# Substitutions in a nanobody against a TRAM domain-containing protein

The target was a TRAM domain-containing protein from Verrucomicrobiota.

Target sequence: MQRPKVDDQLTLLTDTGKAEALCAEVLDDPAVEDGIILKVLARGSFERGQQCWIEDEDGSKIGATVKGVEPKQTIDTEVTLSAVLPSE

Starting nanobody, numbered sequentially along the chain: QVQLVESGGGLVQAGGSLRLSCAASGSTSDIYVMGWYRQAPGKQREVVATSLSGLPPSYADSVKGRFTISRDNDKNTVDLQMNNLKPEDTADYYCRALKDVGPGSSADYWGQGTQVTVSS

Structure prediction before any mutation:
């Protein structure tokens, strides 16, 4: 999977189901080689420590861990994810 | 259509062990999550352990180090090995599966449950 960009449409595959997610922010994770931190807006229930797949529009997936969950005024939740991009 | 059948429940003394098994049948391709949930009398149903294909398993804090989920993709089964059982593990245990049915969509299936009773 290529590095996500702001405004990319992503899908989170979690143990509770699929959630559509809009990429709001992408940062490098300074603690992890090839690591990234994503903030996405998604609907659904999420918990810190939850593992998921992030799937792009091409169907490529990377593994991720939920690091933060911030409910918004609307039905959207801001979810902070950590992931490691593959070497390709 | 997916059918889930649990087995392995029963009565066991505290400190004992049980192994639960769940077999999936029917249209089982594209099942990407299998897991175990439980519901004790007077309590809400809670997650025990889940297996999302290709990722490490996830466990509730109350069972970490005691329970182990394992999955056999050839047999479409998911097992829960429960060790060092405690009376508070007494519950109905349910198998769950999620099937990928397209973009943004999954189908949810539940078994009928198997009772585990842990006595002291």
């Amino acid at each position: 999977m290529q590095r996500p960009k702001v405004d990319d449409q992503l899908t989170l595959l979690t143990d509770t189901g699929k959630a559509e997610a809009l990429c709001a922010e992408v940062l490098d994770d300074p603690a992890v080689e090839d690591g990234i931190i994503l903030k996405v807006l998604a609907r659904g229930s999420f918990e810190r420590g939850q593992q998921c797949w992030i799937e792009d529009e091409d169907g490529s997936k990377i593994g991720a861990t939920v690091k933060g969950v911030e409910p918004k005024q609307t039905i959207d939740t801001e979810v902070t994810l950590s992931a490691v991009l593959p070497s390709e | 259509q997916v059918q889930l059948v649990e087995s392995g429940g029963g009565l066991v003394q505290a400190g004992g062990s049980l192994r639960l098994s769940c077999a999936a049948s029917g249209s089982t391709s594209d099942i990407y999550v299998m897991g175990w949930y439980r519901q004790a009398p007077g309590k809400q149903r809670e997650v025990v352990a889940t297996s999302l294909s290709g990722l490490p398993p996830s466990y509730a804090d109350s069972v970490k180090g005691r329970f182990t989920i394992s999955r056999d993709n050839d047999k479409n089964t998911v097992d829960l090995q429960m060790n060092n059982l405690k009376p508070e593990d007494t519950a109905d245990y349910y198998c769950r599966a999620l099937k990928d049915v397209g973009p943004g969509s999954s189908a949810d299936y539940w078994g009928q449950g198997t009772q585990v009773t842990v006595s002291s």

All structures and binding outcomes described here were computed, not measured.

## Round 1: p.Asp100Leu

We begin in the binder's CDR3, where p.Asp100Leu lowered predicted affinity relative to the starting design, our first template. Asp100 had packed against the target's Lys18 and formed a salt bridge with it. With leucine, the complex could not be modelled reliably. Losing the negative partner for that lysine was the likely cost.

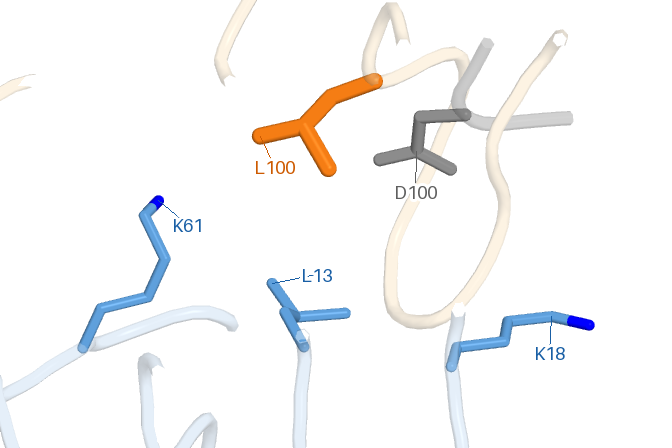
The p.Asp100Leu site with target Leu13, Lys18 and Lys61, showing the old side chain in gray, the new one in orange and target residues in blue. Only one of the repeated predictions is pictured each time, with dashes for its possible hydrogen bonds; some don't hold up in repeat predictions, and the text doesn't count them.

## Round 2: p.Gly54Ser

The modelled interaction got weaker with p.Gly54Ser in CDR2. The glycine had only grazed the target's Trp53, and the serine variant found no dependable binding position. So faint a contact explained little, though the loop may have needed glycine's backbone freedom.

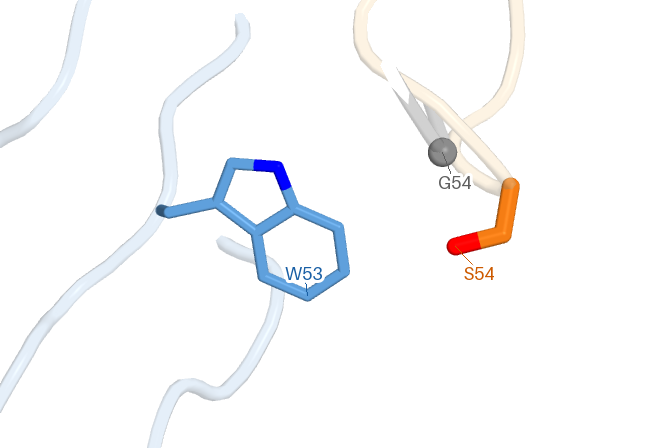
The p.Gly54Ser substitution beside target Trp53.

## Round 3: p.Ser106Thr

In CDR3, p.Ser106Thr was predicted to be harmless, but no real improvement. Serine had brushed the target's Gly17 and Lys18, while threonine, with its extra methyl group, packed against them. Elsewhere, binder Tyr32 gained a hydrogen bond to the backbone of target Thr14, and binder Leu52 traded target Trp53 for Asp15. The template stayed as it was.

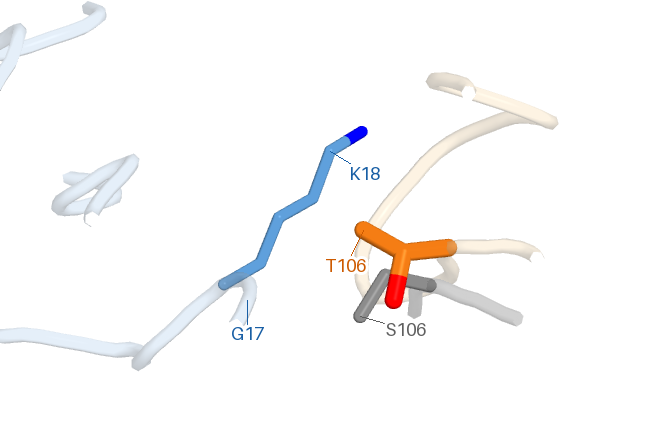
The p.Ser106Thr substitution with target Gly17 and Lys18.

## Round 4: p.Leu98Lys

The p.Leu98Lys variant came out behind in the prediction. This CDR3 leucine had rested against the target's Thr16, and with lysine the binder's placement became uncertain. A flexible, charged side chain was probably a poor replacement for that nonpolar contact.

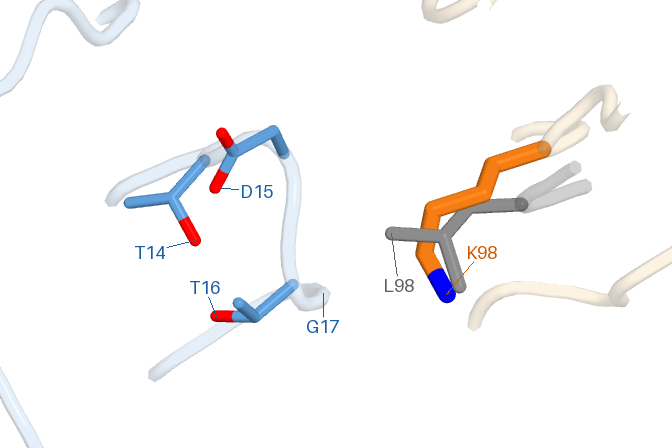
The p.Leu98Lys site with target Thr14, Asp15, Thr16 and Gly17.

## Round 5: p.Val33Ile

Turning to CDR1, predicted affinity was lower with p.Val33Ile. Valine had packed on the target's Asp15. Isoleucine is just one methylene group larger, yet it left no trustworthy model of the complex, which hinted at little spare room.

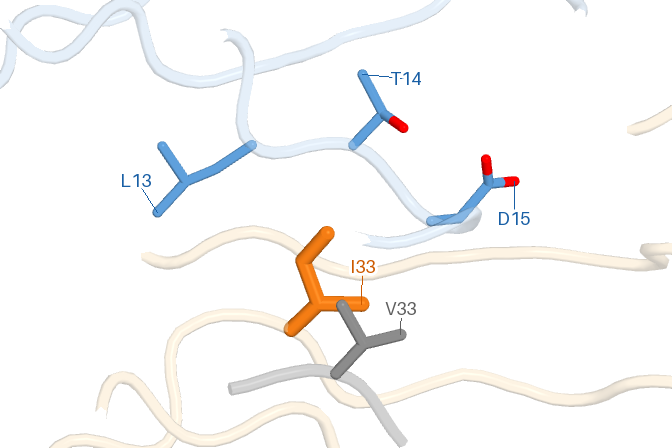
The p.Val33Ile substitution near target Leu13, Thr14 and Asp15.

## Round 6: p.Leu98Asn

Back in CDR3, p.Leu98Asn was predicted to be harmful. In place of leucine's packing on target Thr16, we had no reliable arrangement to inspect. A neutral polar residue had now fared like a charged one, suggesting that leucine's hydrophobic character or shape mattered.

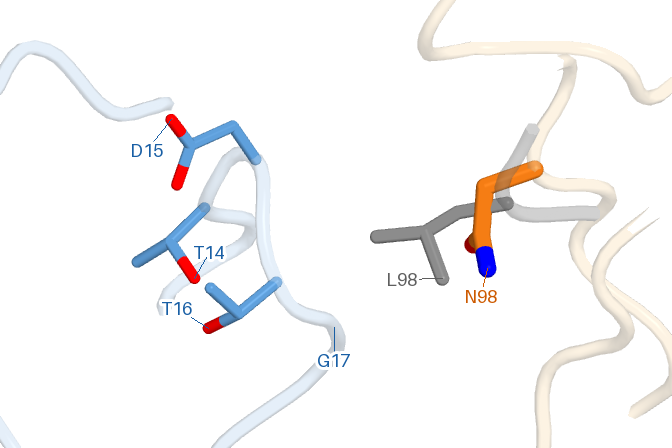
The p.Leu98Asn site with target Thr14, Asp15, Thr16 and Gly17.

## Round 7: p.Ser58Arg

With p.Ser58Arg in CDR2, the modelled interaction got stronger. Serine had made no lasting contact with the target. Arginine formed salt bridges with the target's Asp15 and Glu47 and packed against its Gln50. Here a long, positive side chain could reach acidic loop residues without giving up an existing contact, which plausibly explained the gain. This variant became the template.

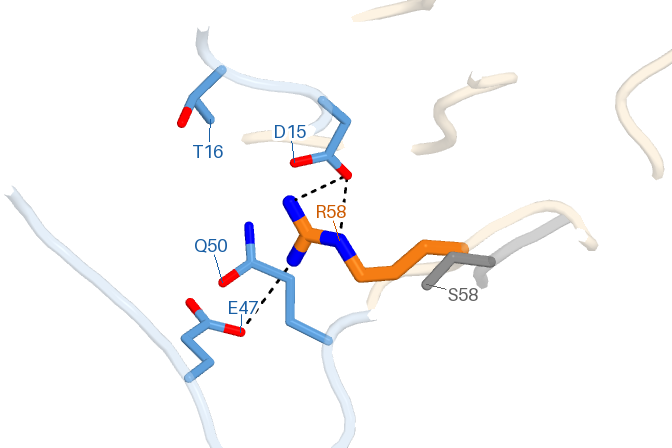
The p.Ser58Arg substitution with target Asp15, Thr16, Glu47 and Gln50.

## Round 8: p.Val33His/p.Ser105Arg

The pair p.Val33His/p.Ser105Arg, in CDR1 and CDR3, came out far behind the new template in the prediction. Histidine still packed on target Asp15, but Arg105 only skimmed target Lys18, where serine had made a backbone hydrogen bond.

Look also at the rest of the binder. Thr50 lost its hydrogen bond to target Asp15, Arg58 lost its salt bridge to the same residue, and Leu52 shifted from target Trp53 to Asp15. New hydrogen bonds from binder Arg58 and Arg96 to the target backbone, at Gly49 and Asp15 respectively, evidently did not compensate. Crowding at Asp15 and positive charge near Lys18 were both possible causes, and the pair could not separate them.

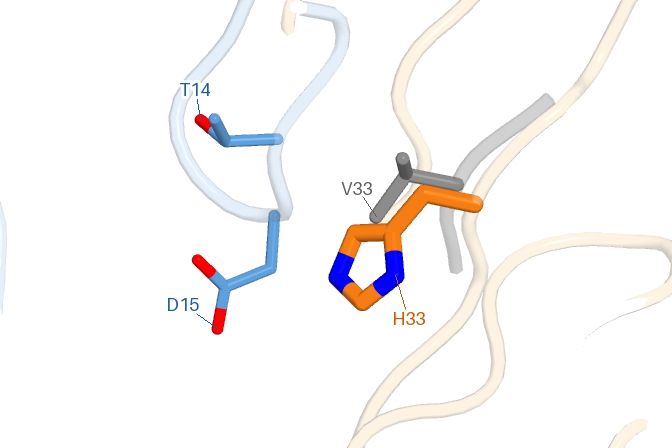
The p.Val33His substitution with target Thr14 and Asp15.

## Round 9: p.Gly54Tyr

Predicted affinity fell with p.Gly54Tyr. Despite its large ring, tyrosine made only the same glancing contact with target Trp53 as glycine, so the contacts did not explain the drop. Since serine had also done worse, a preference for glycine in this CDR2 loop seemed likely.

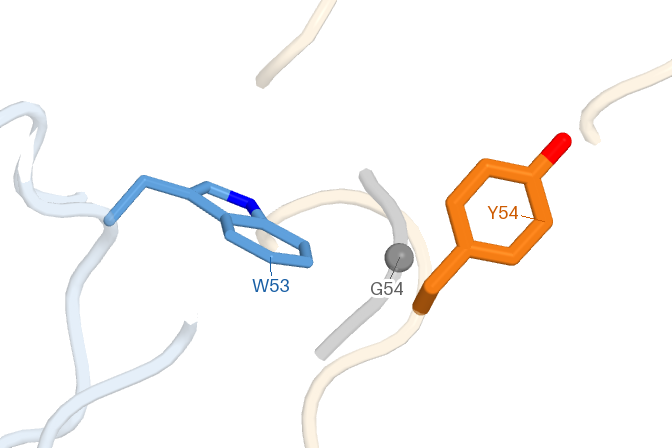
The p.Gly54Tyr substitution beside target Trp53.

## Round 10: p.Arg96Tyr

The prediction was essentially unchanged by p.Arg96Tyr. This CDR3 arginine had lain at the fringe of the target's Asp15 and Thr16, and tyrosine made a hydrogen bond to the Asp15 backbone. A new hydrogen bond, then, did not guarantee a better design, and the template kept its arginine.

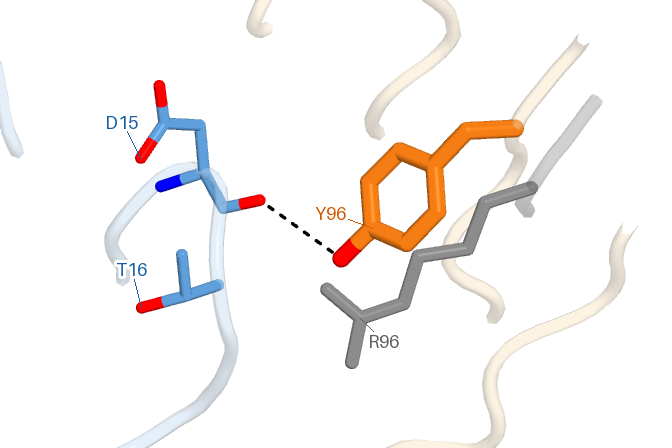
The p.Arg96Tyr substitution with target Asp15 and Thr16.

## Round 11: p.Tyr32Ile/p.Ser53Ile

Together, p.Tyr32Ile/p.Ser53Ile raised predicted affinity. In CDR1, Ile32 packed on target Leu13, as tyrosine had. In CDR2, Ile53 kept serine's backbone hydrogen bond to target Trp53.

The contact changes lay elsewhere in the binder. Leu52 gained packing on target Leu13, Arg58 packed on target Asp15, and Arg96 made a hydrogen bond to the Asp15 backbone, while Leu98 left target Thr16. The branched, hydrophobic side chains may have seated the loops better around Leu13, although neither could be credited alone. Both joined Arg58 in the template.

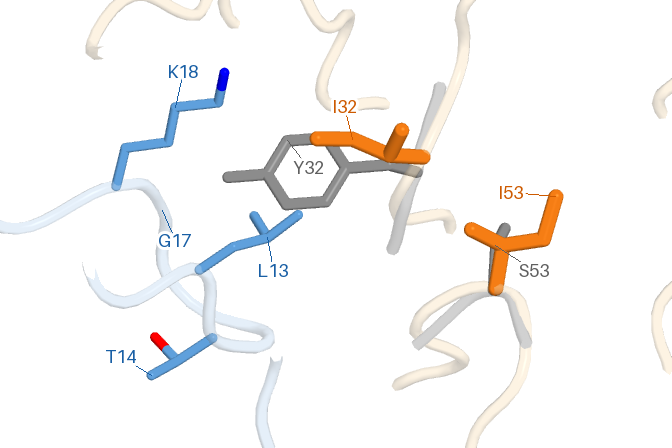
The p.Tyr32Ile/p.Ser53Ile substitutions with target Leu13, Thr14, Gly17 and Lys18.

## Round 12: p.Gly104Leu

In CDR3, p.Gly104Leu weakened the modelled interaction. Glycine had made a backbone hydrogen bond to target Glu55, whereas leucine packed against target Thr11 and Glu20. Binder Asp100 lost its salt bridge with target Lys61, though it also escaped the like charge of Glu55, and binder Arg58 stopped packing on target Asp15. The bulky side chain appeared to have displaced the loop, giving up more than it gained.

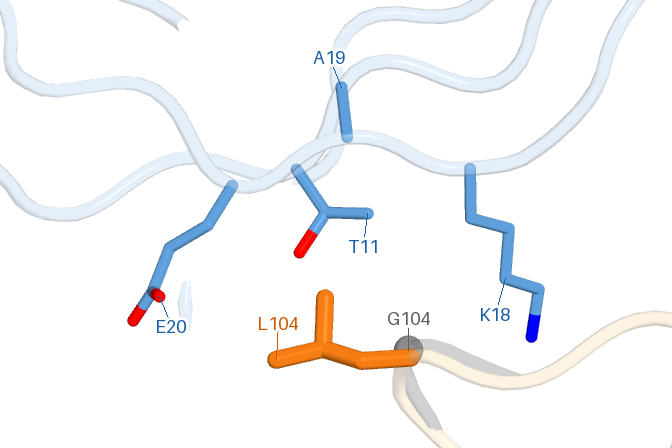
The p.Gly104Leu substitution, with the old binder laid onto the new pose, near target Thr11, Lys18, Ala19 and Glu20.

## Round 13: p.Val33Tyr

Predicted affinity was much lower with p.Val33Tyr. Valine's packing on target Asp15 gave way to a complex with no well-defined arrangement. Every variant with a larger residue at this CDR1 position had done worse, consistent with a tight space beside Asp15.

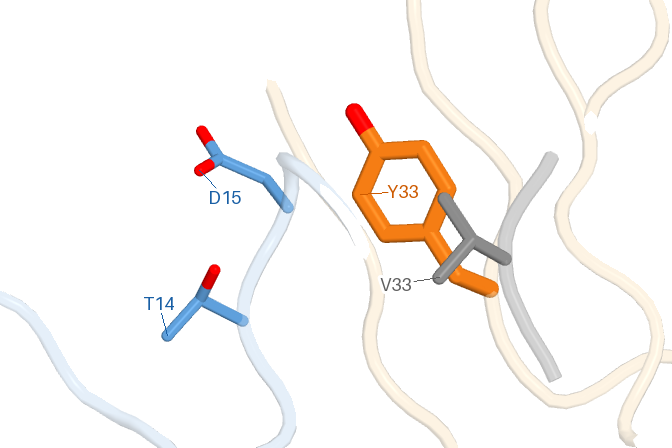
The p.Val33Tyr site with target Thr14 and Asp15.

## Round 14: p.Leu52Phe

The CDR2 substitution p.Leu52Phe was predicted to be very harmful. Leucine had packed on the target's Leu13, Thr14 and Trp53. Phenylalanine kept them all and added Asp15, so the contacts alone did not account for the result. Perhaps a rigid ring fitted poorly in a space suited to leucine.

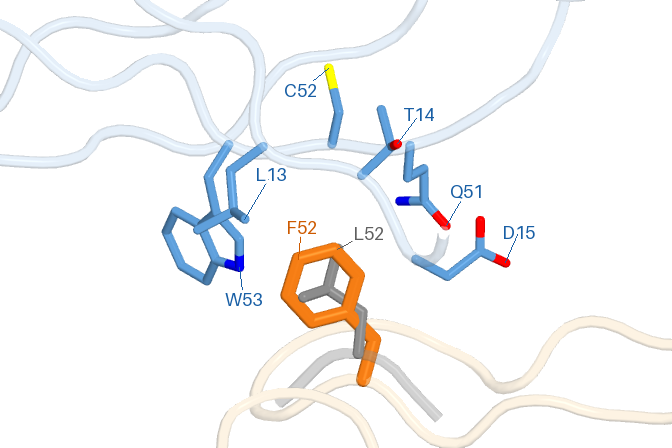
The p.Leu52Phe substitution among target Leu13, Thr14, Asp15, Gln51, Cys52 and Trp53.

## Round 15: p.Thr50Tyr

The modelled interaction got far weaker with p.Thr50Tyr, also in CDR2. Threonine had both packed on target Asp15 and formed a hydrogen bond with it, while the tyrosine variant could not be placed with confidence. Tyrosine also has a hydroxyl group, but carries it much farther from the backbone, probably too far for this close contact.

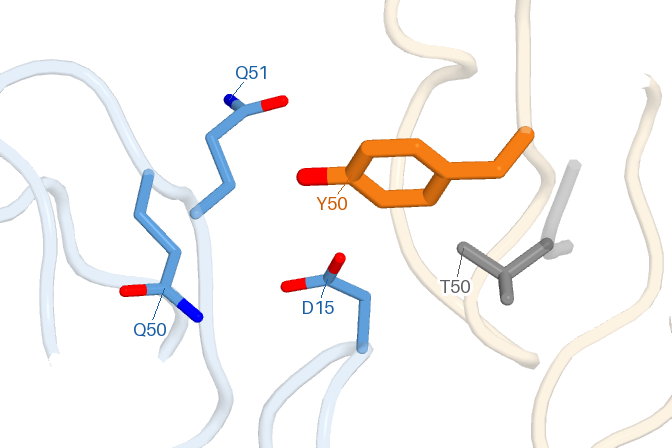
The p.Thr50Tyr site with target Asp15, Gln50 and Gln51.

## Round 16: p.Leu55His

The p.Leu55His variant came out ahead in the prediction. This CDR2 leucine had packed along a target strand, on Gln51, Cys52 and Trp53. Histidine preserved that packing and added hydrogen bonds to the Cys52 backbone and to Trp53, while binder Leu52 gained contact with target Asp15. The ring's ability to pack while offering polar nitrogens was the likely advantage. His55 was carried into the template.

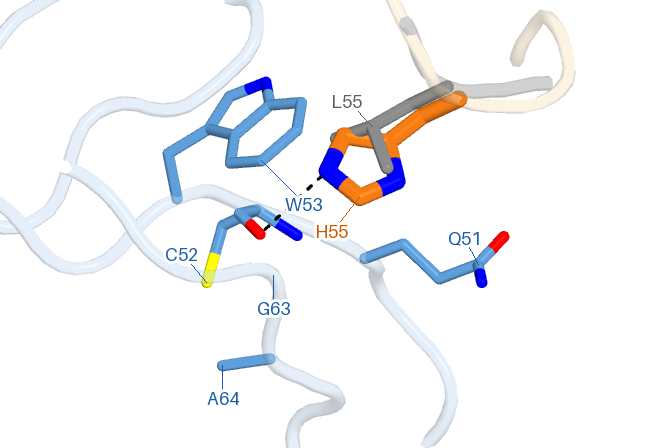
The p.Leu55His substitution with target Gln51, Cys52, Trp53, Gly63 and Ala64.

## Round 17: p.Leu52Ile/p.Ser106Thr

With p.Leu52Ile/p.Ser106Thr, predicted affinity dropped sharply. Binder Leu52 had packed on target Leu13, Thr14, Asp15 and Trp53, and binder Ser106 on target Lys18. The new variant yielded no convincing binding arrangement. Thr106 had been tolerated on an earlier template, so suspicion fell on isoleucine, which branches closer to the backbone than leucine. It was never tried alone, however.

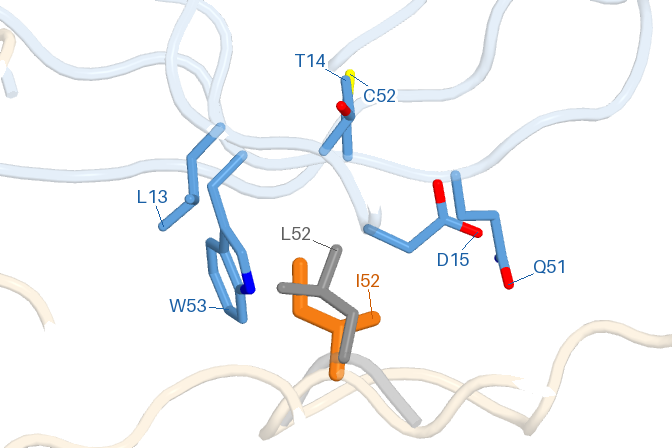
The p.Leu52Ile site among target Leu13, Thr14, Asp15, Gln51, Cys52 and Trp53.

## What the predictions favored for this target

The best design was the template from round 16, carrying p.Tyr32Ile/p.Ser53Ile/p.Leu55His/p.Ser58Arg. It came out far ahead of the starting nanobody in the prediction, with a confidently modelled interface.

Final sequence: QVQLVESGGGLVQAGGSLRLSCAASGSTSDIIVMGWYRQAPGKQREVVATSLIGHPPRYADSVKGRFTISRDNDKNTVDLQMNNLKPEDTADYYCRALKDVGPGSSADYWGQGTQVTVSS

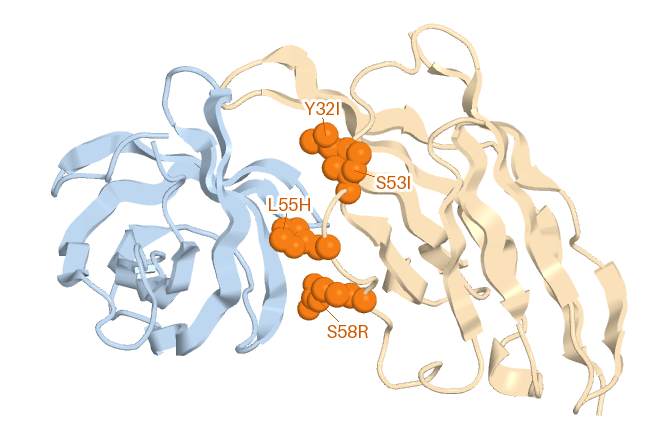
The whole final complex, with the target in pale blue, the binder in pale orange and the side chains that differ from the start as orange spheres.

So what did this target want? Around its Asp15, the predictions favored compact binder residues at close range, Val33 for packing and Thr50 for a hydrogen bond, with a long, positive Arg58 reaching both Asp15 and target Glu47.

Across the target's Leu13 and its strand from Gln51 to Trp53, they favored a close fit. That meant leucine at binder position 52, isoleucines at 32 and 53 taken as a pair, and a histidine at 55 that could both pack and form hydrogen bonds, with glycine kept at 54.

In CDR3, they favored hydrophobic Leu98, finally resting on target Gly17, and acidic Asp100 facing target Lys18 and Lys61. Backbone hydrogen bonds ran from binder Gly102 and Ser105 to target Lys18, and from binder Gly104 to target Glu55. Binder positions 96 and 106 each tolerated an alternative, without predicted gain.

The changes to avoid, by these predictions, were added bulk at binder positions 33 and 50, a different shape at 52, side chains on glycines 54 and 104, polar residues at 98 and loss of the charge at 100.